# Nanobody substitutions against a META domain-containing protein

The target was a META domain-containing protein from Rhodobacterales.

Target sequence: MPFMSKPPHFVPLVFSLWALLSGCQVDPAATLDSVVGPVWAAQTLDGTAFTAAATLHFSQDGKLSGKAPCNRYFGAVKFTGSDVAIGPLASTRMACEALDDEYRYLLALEDMTEVKLSLGQLILRDPAGRELTFKKQD

Starting nanobody, numbered sequentially along the chain: QVQLQESGGGLVQPGGSLRLSCAASGSIFPIHRMGWYRQPPGKQREWVATIRFDGSTRYADSVKGRFAISRDNAKNTVYLQMNDLKPEDTAVYYCNAKAGIDISWGQGTQVTVSS

In silico complex, binder last:
Amino acid sequence: MPFMSKPPHFVPLVFSLWALLSGCQVDPAATLDSVVGPVWAAQTLDGTAFTAAATLHFSQDGKLSGKAPCNRYFGAVKFTGSDVAIGPLASTRMACEALDDEYRYLLALEDMTEVKLSLGQLILRDPAGRELTFKKQD
Amino acid sequence: QVQLQESGGGLVQPGGSLRLSCAASGSIFPIHRMGWYRQPPGKQREWVATIRFDGSTRYADSVKGRFAISRDNAKNTVYLQMNDLKPEDTAVYYCNAKAGIDISWGQGTQVTVSS
Repeated sequence: MPFMSKPPHFVPLVFSLWALLSGCQVDPAATLDSVVGPVWAAQTLDGTAFTAAATLHFSQDGKLSGKAPCNRYFGAVKFTGSDVAIGPLASTRMACEALDDEYRYLLALEDMTEVKLSLGQLILRDPAGRELTFKKQD
Repeated sequence: QVQLQESGGGLVQPGGSLRLSCAASGSIFPIHRMGWYRQPPGKQREWVATIRFDGSTRYADSVKGRFAISRDNAKNTVYLQMNDLKPEDTAVYYCNAKAGIDISWGQGTQVTVSS
């Protein structure tokens, strides 16, 4: 009375491999590498187009710089995962017609506490959920 | 590193008032931003208010018109005047300070709004 049990032709290892693929998370260091280096051009502030020109650049030595609507500016920055701390910003003292836009931009930038990169857009976010958004400048 | 000490928490009836204080020490830089966060029971910490060294302020929508943040730069102390308190204001309140790029937190003070 030979009962030969057929070995099961199922793919339990495939299910295990498939489950393992869902466990990967984005590396925070890779996020920082993508943010540091490029010049970023401001696009929106608090959901409204920011039409005055402003740029932002992070260097690897924990500094930021850029061109606000009227002035060049600079300061210190520290990244901790998706958290960002921006120190007091210093700027040159040129007056121009966009000086109110410059003050809005620089004050908003100092308030930012979170950083993320989404679809090639740099997004900085403050504790109230207000955003300053950028695209990479060529 | 900045060290922060909160005080002024307690039990209060709805509609009542409390004033929180937070004294900062140990900074070799001006503390250019101080603020308050709170953690309600079983919820994530949420932002309440911020005050800059120049005295400018920002508030969460849930507390506007009821809470007032102020600071004494000579004492490196921030205050939170909380008026018209509601049961939903029950939380541990945390002081926060930014000196340069260094962010520091206090250990918290309990506020309970209950009949």

None of these binders was made or assayed; all structures and effects on binding are computed predictions.

## Trial 1: G100K + I101V + D102E

Adding G100K + I101V + D102E to the starting binder was predicted to make binding weaker. In the binder's CDR3, G100 had grazed target I86, G87 and P88, while I101 lay against target A76, V77, K78 and A85. D102 had no lasting partner. The variant could not be placed reliably, so its contacts were unknown. Lysine may have been too large for the space that glycine occupied, but its effect was not isolated. The starting design was kept.

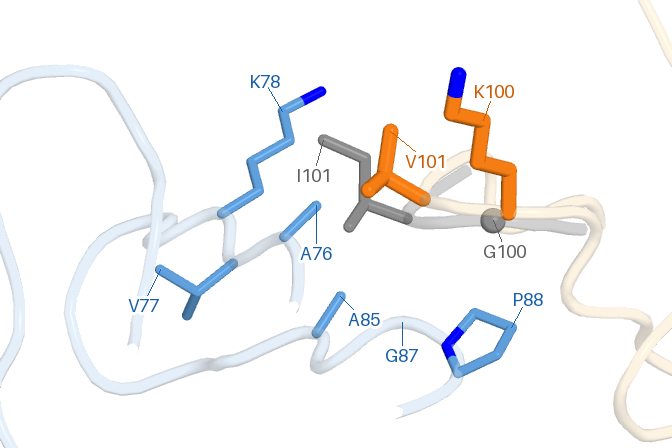
I101V and G100K near target A76, V77, K78, A85, G87 and P88, with the variant laid onto the earlier pose, old side chains gray, new ones orange and target residues blue. Dashes in these pictures mark polar contacts in a single prediction; the description keeps to bonds found in a majority of the models.

## Trial 2: F29S + H32W + I101V

Put simply, F29S + H32W + I101V made the binder stick more tightly in the model. In CDR1, position 29 stayed clear of the target, and W32 rested on target P88 as histidine had. Tryptophan offers a broader face to a proline ring, which may have helped. Binder V101 kept isoleucine's contacts with target A76, V77, K78 and A85, and the neighboring binder D102 gained a salt bridge to K78. All three substitutions were carried forward as the best design so far.

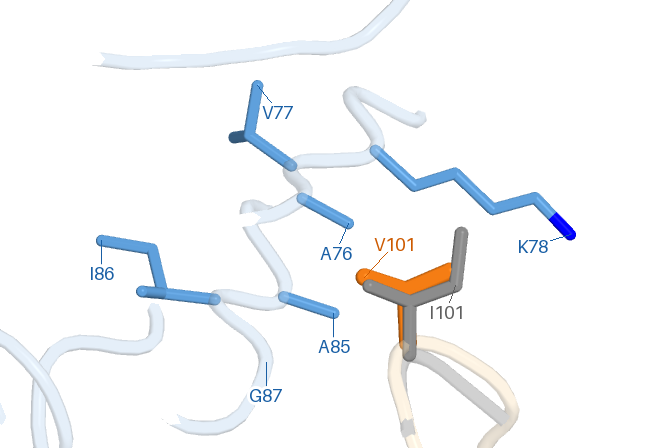
I101V beside target A76, V77, K78 and A85.

## Trial 3: W32H + F53I + I103Y

W32H + F53I + I103Y rendered the binder less potent in its predicted binding. Binder H32 still met target P88, and the tyrosine at CDR3 position 103 still met target A85. Position 53, in CDR2, made no steady contact in either form. Because the partners were unchanged, the contacts did not explain the loss, although a smaller ring over P88 was one possible cause. The trial 2 design stayed.

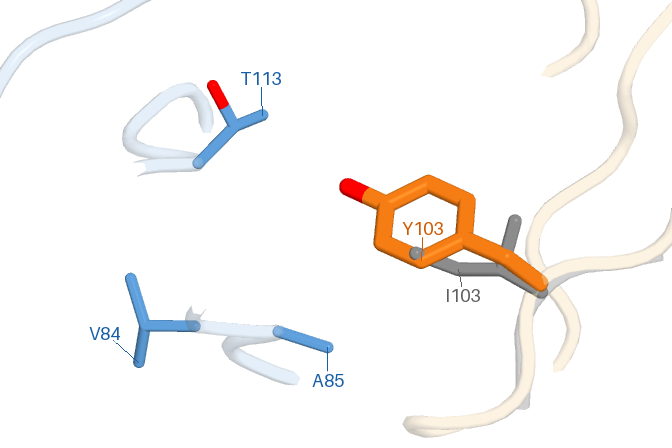
I103Y near target V84, A85 and T113.

## Trial 4: W32M + R58Y + K98V

When the binder underwent W32M + R58Y + K98V, its complex was predicted to form far less readily. Besides W32 on target P88, this replaced two basic residues. R58 in CDR2 had formed salt bridges with target D111 and D126, and K98 in CDR3 had hydrogen-bonded to the backbone of target I86 and E110. Tyrosine carries no positive charge, and valine's side chain cannot donate a hydrogen bond. No dependable pose emerged, and the variant was dropped.

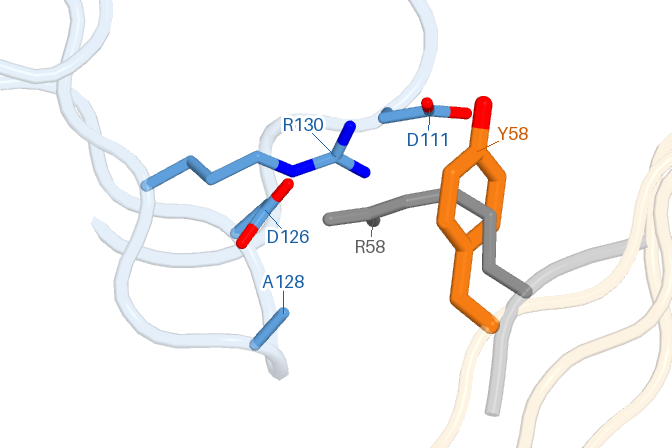
R58Y near target D111, D126, A128 and R130.

## Trial 5: W32V + R52H + K98W

Relative to the best design so far, W32V + R52H + K98W made the predicted interaction much weaker. Binder R52, in CDR2, had paired with target D111, and histidine is shorter and mostly neutral. The binder also gave up its tryptophan on target P88 and the lysine that reached the target's backbone. Again the model found no convincing pose, so the blame could not be divided. Nothing was retained.

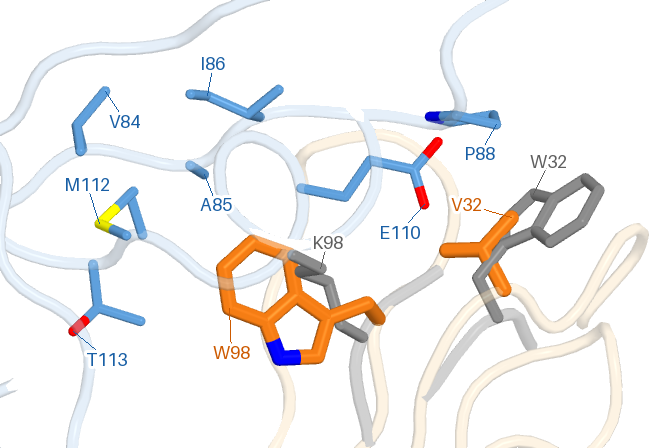
K98W and W32V near target A85, I86, P88 and E110.

## Trial 6: V101P + I103Y

Adding V101P + I103Y was expected to make binding much weaker. The binder adopted a different pose, in which P101 had left the patch around target A76 and V77. Binder Y103 lay against target D111, D126 and P127, with a hydrogen bond to D111. The same tyrosine had stayed on target A85 in trial 3, which suggested that proline's rigid backbone helped to dislodge CDR3. The trial 2 design remained in place.

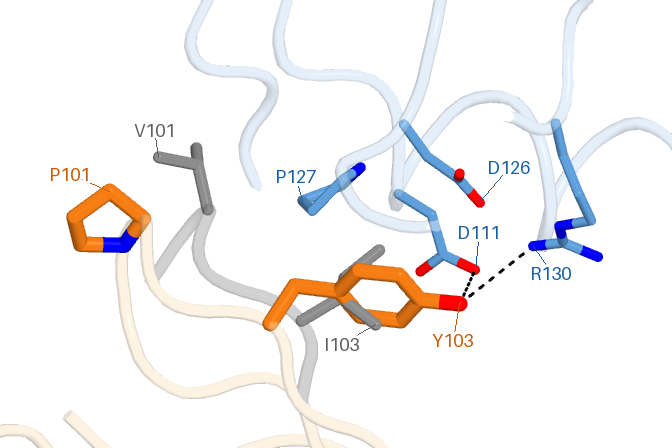
V101P and I103Y with target D111, D126, P127 and R130, the old binder laid onto the new pose.

## Trial 7: V101T + D102E + I103E

Put simply, V101T + D102E + I103E made the modelled binder stick less tightly. Binder E102 preserved the salt bridge to target K78, but T101 no longer touched that lysine, and binder E103 lost target A85. Making two nonpolar side chains polar probably suited this largely nonpolar patch poorly. Gains elsewhere, including a salt bridge from binder R52 to target E110, did not compensate, and the variant was set aside.

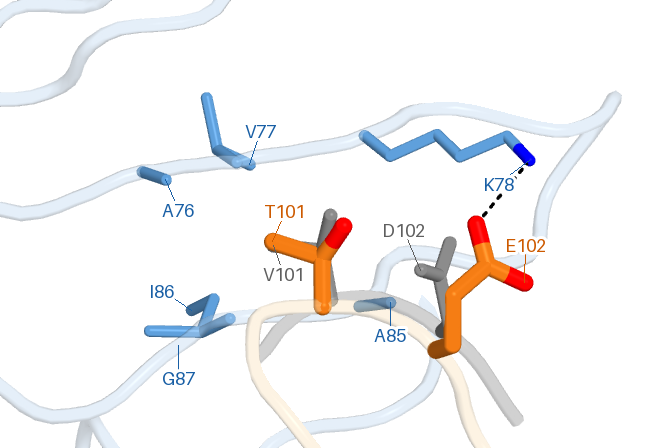
V101T and D102E beside target A76, V77, K78 and A85.

## Trial 8: R33H + R58L + V101W

R33H + R58L + V101W rendered the binder less potent at binding, according to the prediction. Binder R33, in CDR1, had bonded to the backbone of target E110 and paired with D111. H33 hydrogen-bonded to E110 and touched target L107, but made no salt bridge. Binder L58 traded the aspartates for target Y103, and W101 spread onto target I86 and G87.

The pose shifted, pulling binder R52 off D111 and framework W47 off target P127 and A128. The new contacts apparently could not replace those lost, and the substitutions were discarded.

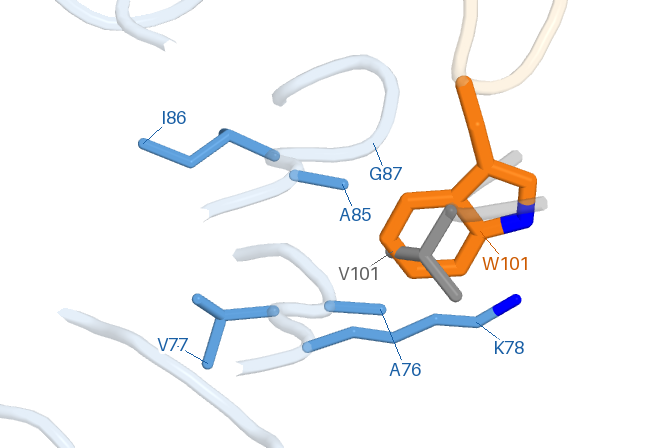
V101W against target A76, V77, K78, A85, I86 and G87.

## Trial 9: R52I + R58P + G100R

With R52I + R58P + G100R in the binder, the complex was expected to form less readily. Both CDR2 arginines had paired with target D111, and R58 with D126 too. Their nonpolar replacements settled on target Y103 in a different pose, while binder R100 only brushed target P88. The added arginine did not take over the lost charge pairing. The trial 2 design was kept.

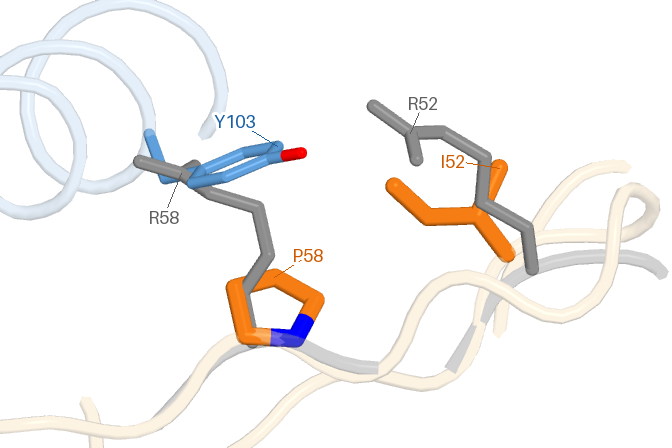
R58P and R52I near target Y103, with the old binder laid onto the new pose.

## Trial 10: R52F + R58S

Compared with the best design so far, R52F + R58S made the computed interaction far weaker. The binder again docked differently, with F52 on target L107 and S58 on target Y103. Both arginines had been near target R130, a like charge, yet relieving that repulsion brought no net benefit. With only these positions changed, the result suggested that the pair's salt bridges helped to hold the binder in place. Both arginines stayed.

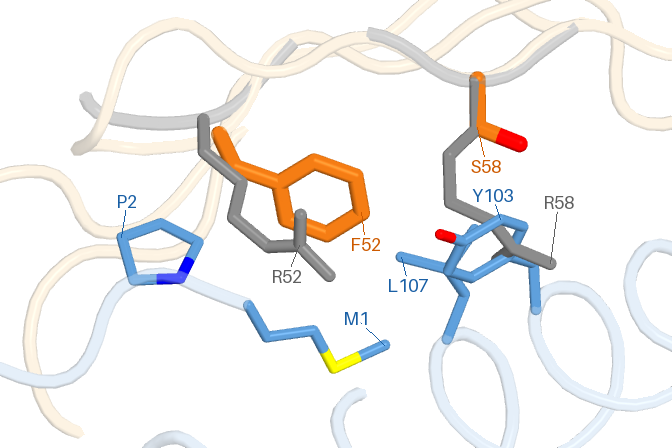
R58S and R52F near target Y103 and L107, with the old binder laid onto the new pose.

## Trial 11: R33E + R58D

Adding R33E + R58D to the binder was predicted to weaken binding greatly. Binder D58 formed a salt bridge with target R130, but both new carboxylates sat near target D111, where the arginines had been attracted. Binder K98 also lost its hydrogen bond to target I86. Repulsion at D111 seemed to outweigh the pairing with R130, and the charge reversals were not kept.

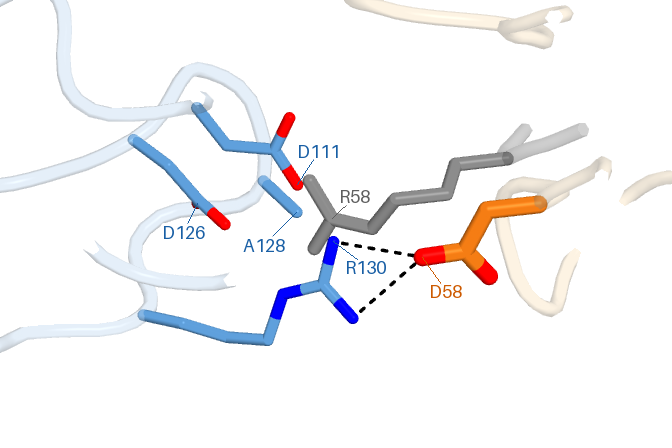
R58D among target D111, D126, A128 and R130.

## Trial 12: P30I + D54A + I103L

Put simply, P30I + D54A + I103L made the binder stick far less tightly in the prediction. Binder positions 30 and 54 had no steady partners before or after. L103 lost isoleucine's contact with target A85, the pose shifted, and binder D102 parted from target K78, although binder R52 gained target E110. Leucine branches differently from isoleucine and may have unsettled CDR3, but indirect effects of the other substitutions were also possible. The trial 2 design stayed.

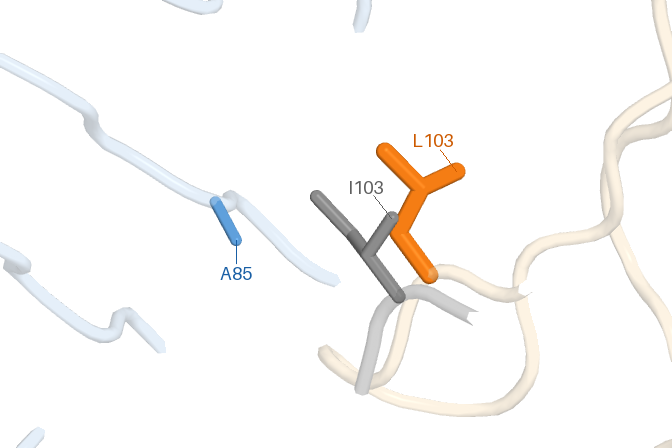
I103L near target A85.

## Trial 13: W32H + I103Y

W32H + I103Y rendered the binder less potent in modelled binding. Binder H32 and Y103 kept their respective contacts with target P88 and A85, while the pose shifted and binder R52 gained a salt bridge to target E110. This was trial 3 without F53I, so F53I was not needed to produce a loss. Which of the other two mattered remained open, and neither was kept.

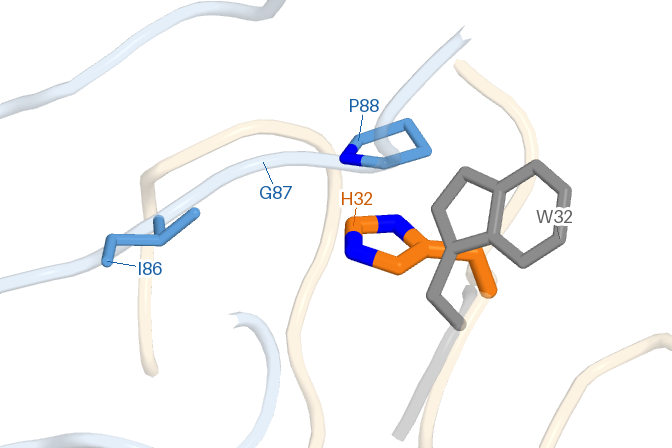
W32H near target I86, G87 and P88.

## Trial 14: P30I + S56I + D102E

Once the binder underwent P30I + S56I + D102E, its complex was predicted to form more readily. Binder I30 stayed off the target, I56 in CDR2 lightly touched target Y103, and E102 held the salt bridge to target K78. Binder W32 extended onto target G87, and R52 exchanged target D111 for E110.

Glutamate's extra reach may have eased the pairing with K78, although no substitution could be credited alone. P30I and D102E had each appeared in losing variants, showing how little a group's result says about one member. This became the best design so far.

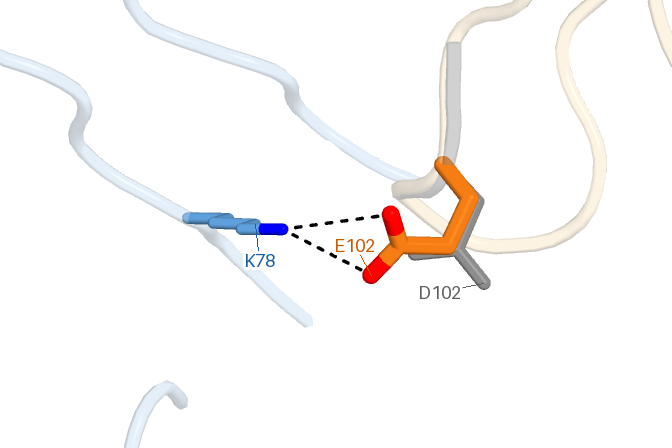
D102E beside target K78.

## Trial 15: V101I + I103P

Relative to the best design so far, V101I + I103P made the predicted interaction weaker. Binder I101 reached target I86 and G87 but lost K78, and P103 gave up a faint contact with target A85. As the pose shifted, binder R33 lost its bond to the backbone of target E110, and W47 moved from target P127 and A128 to R130. The larger side chain or the proline may have displaced CDR3. The trial 14 design was retained.

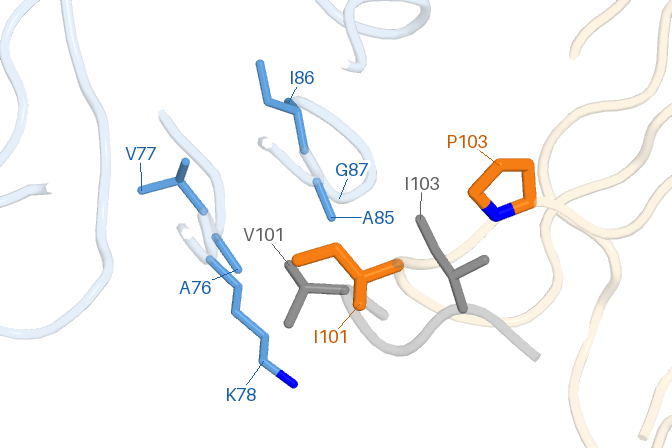
V101I and I103P near target A76, V77, K78, A85, I86 and G87.

## Trial 16: W32T + V101D

Adding W32T + V101D was expected to make binding far weaker. Binder W32 had covered target G87, P88 and E110, while V101 nestled against target A76, V77, K78 and A85. Threonine offers much less surface, and burying an aspartate is costly, even with a lysine nearby. No trustworthy pose was obtained to check either explanation, and the variant was dropped.

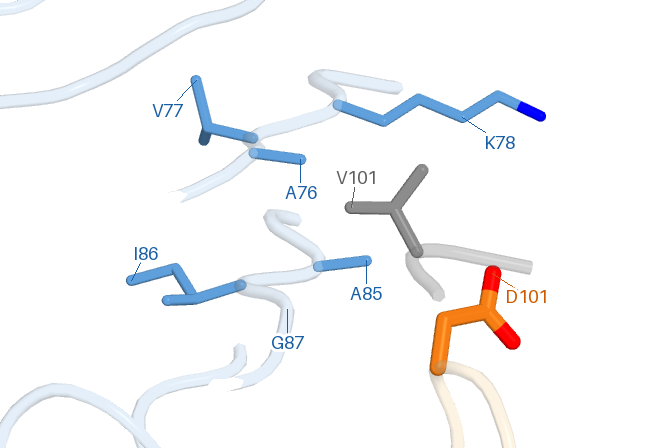
V101D near target A76, V77, K78 and A85.

## Trial 17: I28D + F53I

Put simply, I28D + F53I made the binder stick more tightly in the model. Neither binder position 28 in CDR1 nor 53 in CDR2 made steady contact with the target, before or after. The contacts therefore offered no explanation, and an effect on loop shape was only a possibility. Both substitutions were carried into the best design so far.

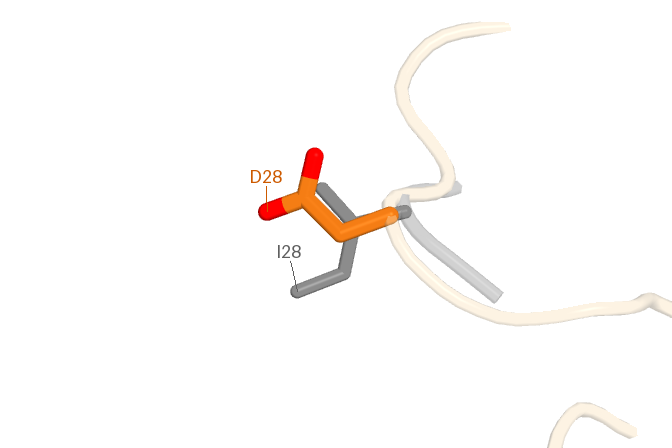
I28D, with no target residue close enough to be drawn.

## Trial 18: R52T + R58F + E102P

R52T + R58F + E102P rendered the binder far less potent in predicted binding. Binder R52 had lain against target L107 and paired with E110, R58 had paired with target D111 and D126, and E102 with target K78. None of the replacements could form a salt bridge, and the binder could no longer be positioned with confidence. The variant was not kept.

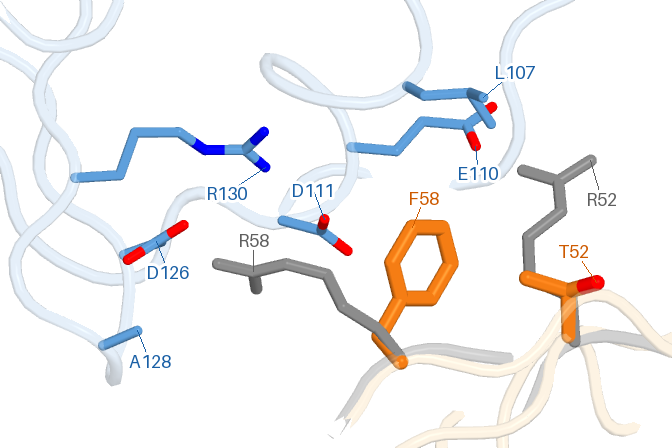
R58F and R52T near target L107, E110, D111 and D126, with the variant laid onto the earlier pose.

## The resulting design and the target's preferences

The best design overall came from trial 17 and carried I28D + F29S + P30I + H32W + F53I + S56I + I101V + D102E. It was predicted to bind far better than the starting nanobody, with a confidently modelled interface.

Final sequence: QVQLQESGGGLVQPGGSLRLSCAASGSDSIIWRMGWYRQPPGKQREWVATIRIDGITRYADSVKGRFAISRDNAKNTVYLQMNDLKPEDTAVYYCNAKAGVEISWGQGTQVTVSS

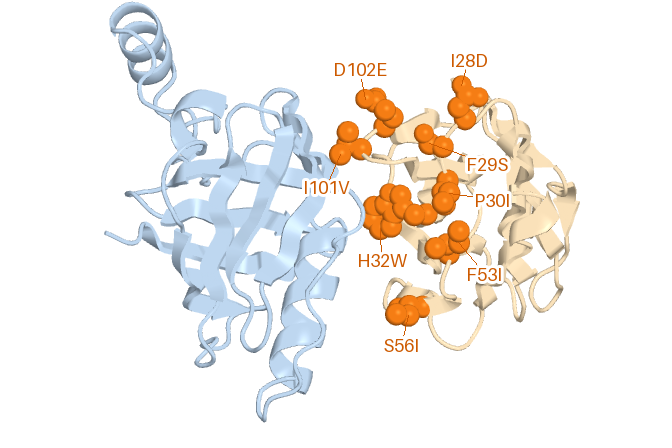
The whole final complex, with the target pale blue, the binder pale orange and side chains that differ from the start shown as orange spheres.

The predictions favored positive charge facing the target's acidic residues: binder R33 at D111, R52 at E110, and R58 at D111 and D126, despite the nearby target R130. Binder K98 supplied a hydrogen bond to the backbone of target I86, and an acidic residue at binder position 102 paired with target K78.

Around these, the models favored tryptophan at binder position 32 over target G87 and P88, and a compact nonpolar valine at 101 against target A76, V77, K78 and A85. Framework W47, never varied, rested on target P127 and A128.

Most preferences were inferred from grouped substitutions. With that limit, the predictions argued against neutralizing or reversing the binder's basic residues, shrinking W32, enlarging G100, replacing I103, making position 101 polar, or putting proline at positions 101 to 103.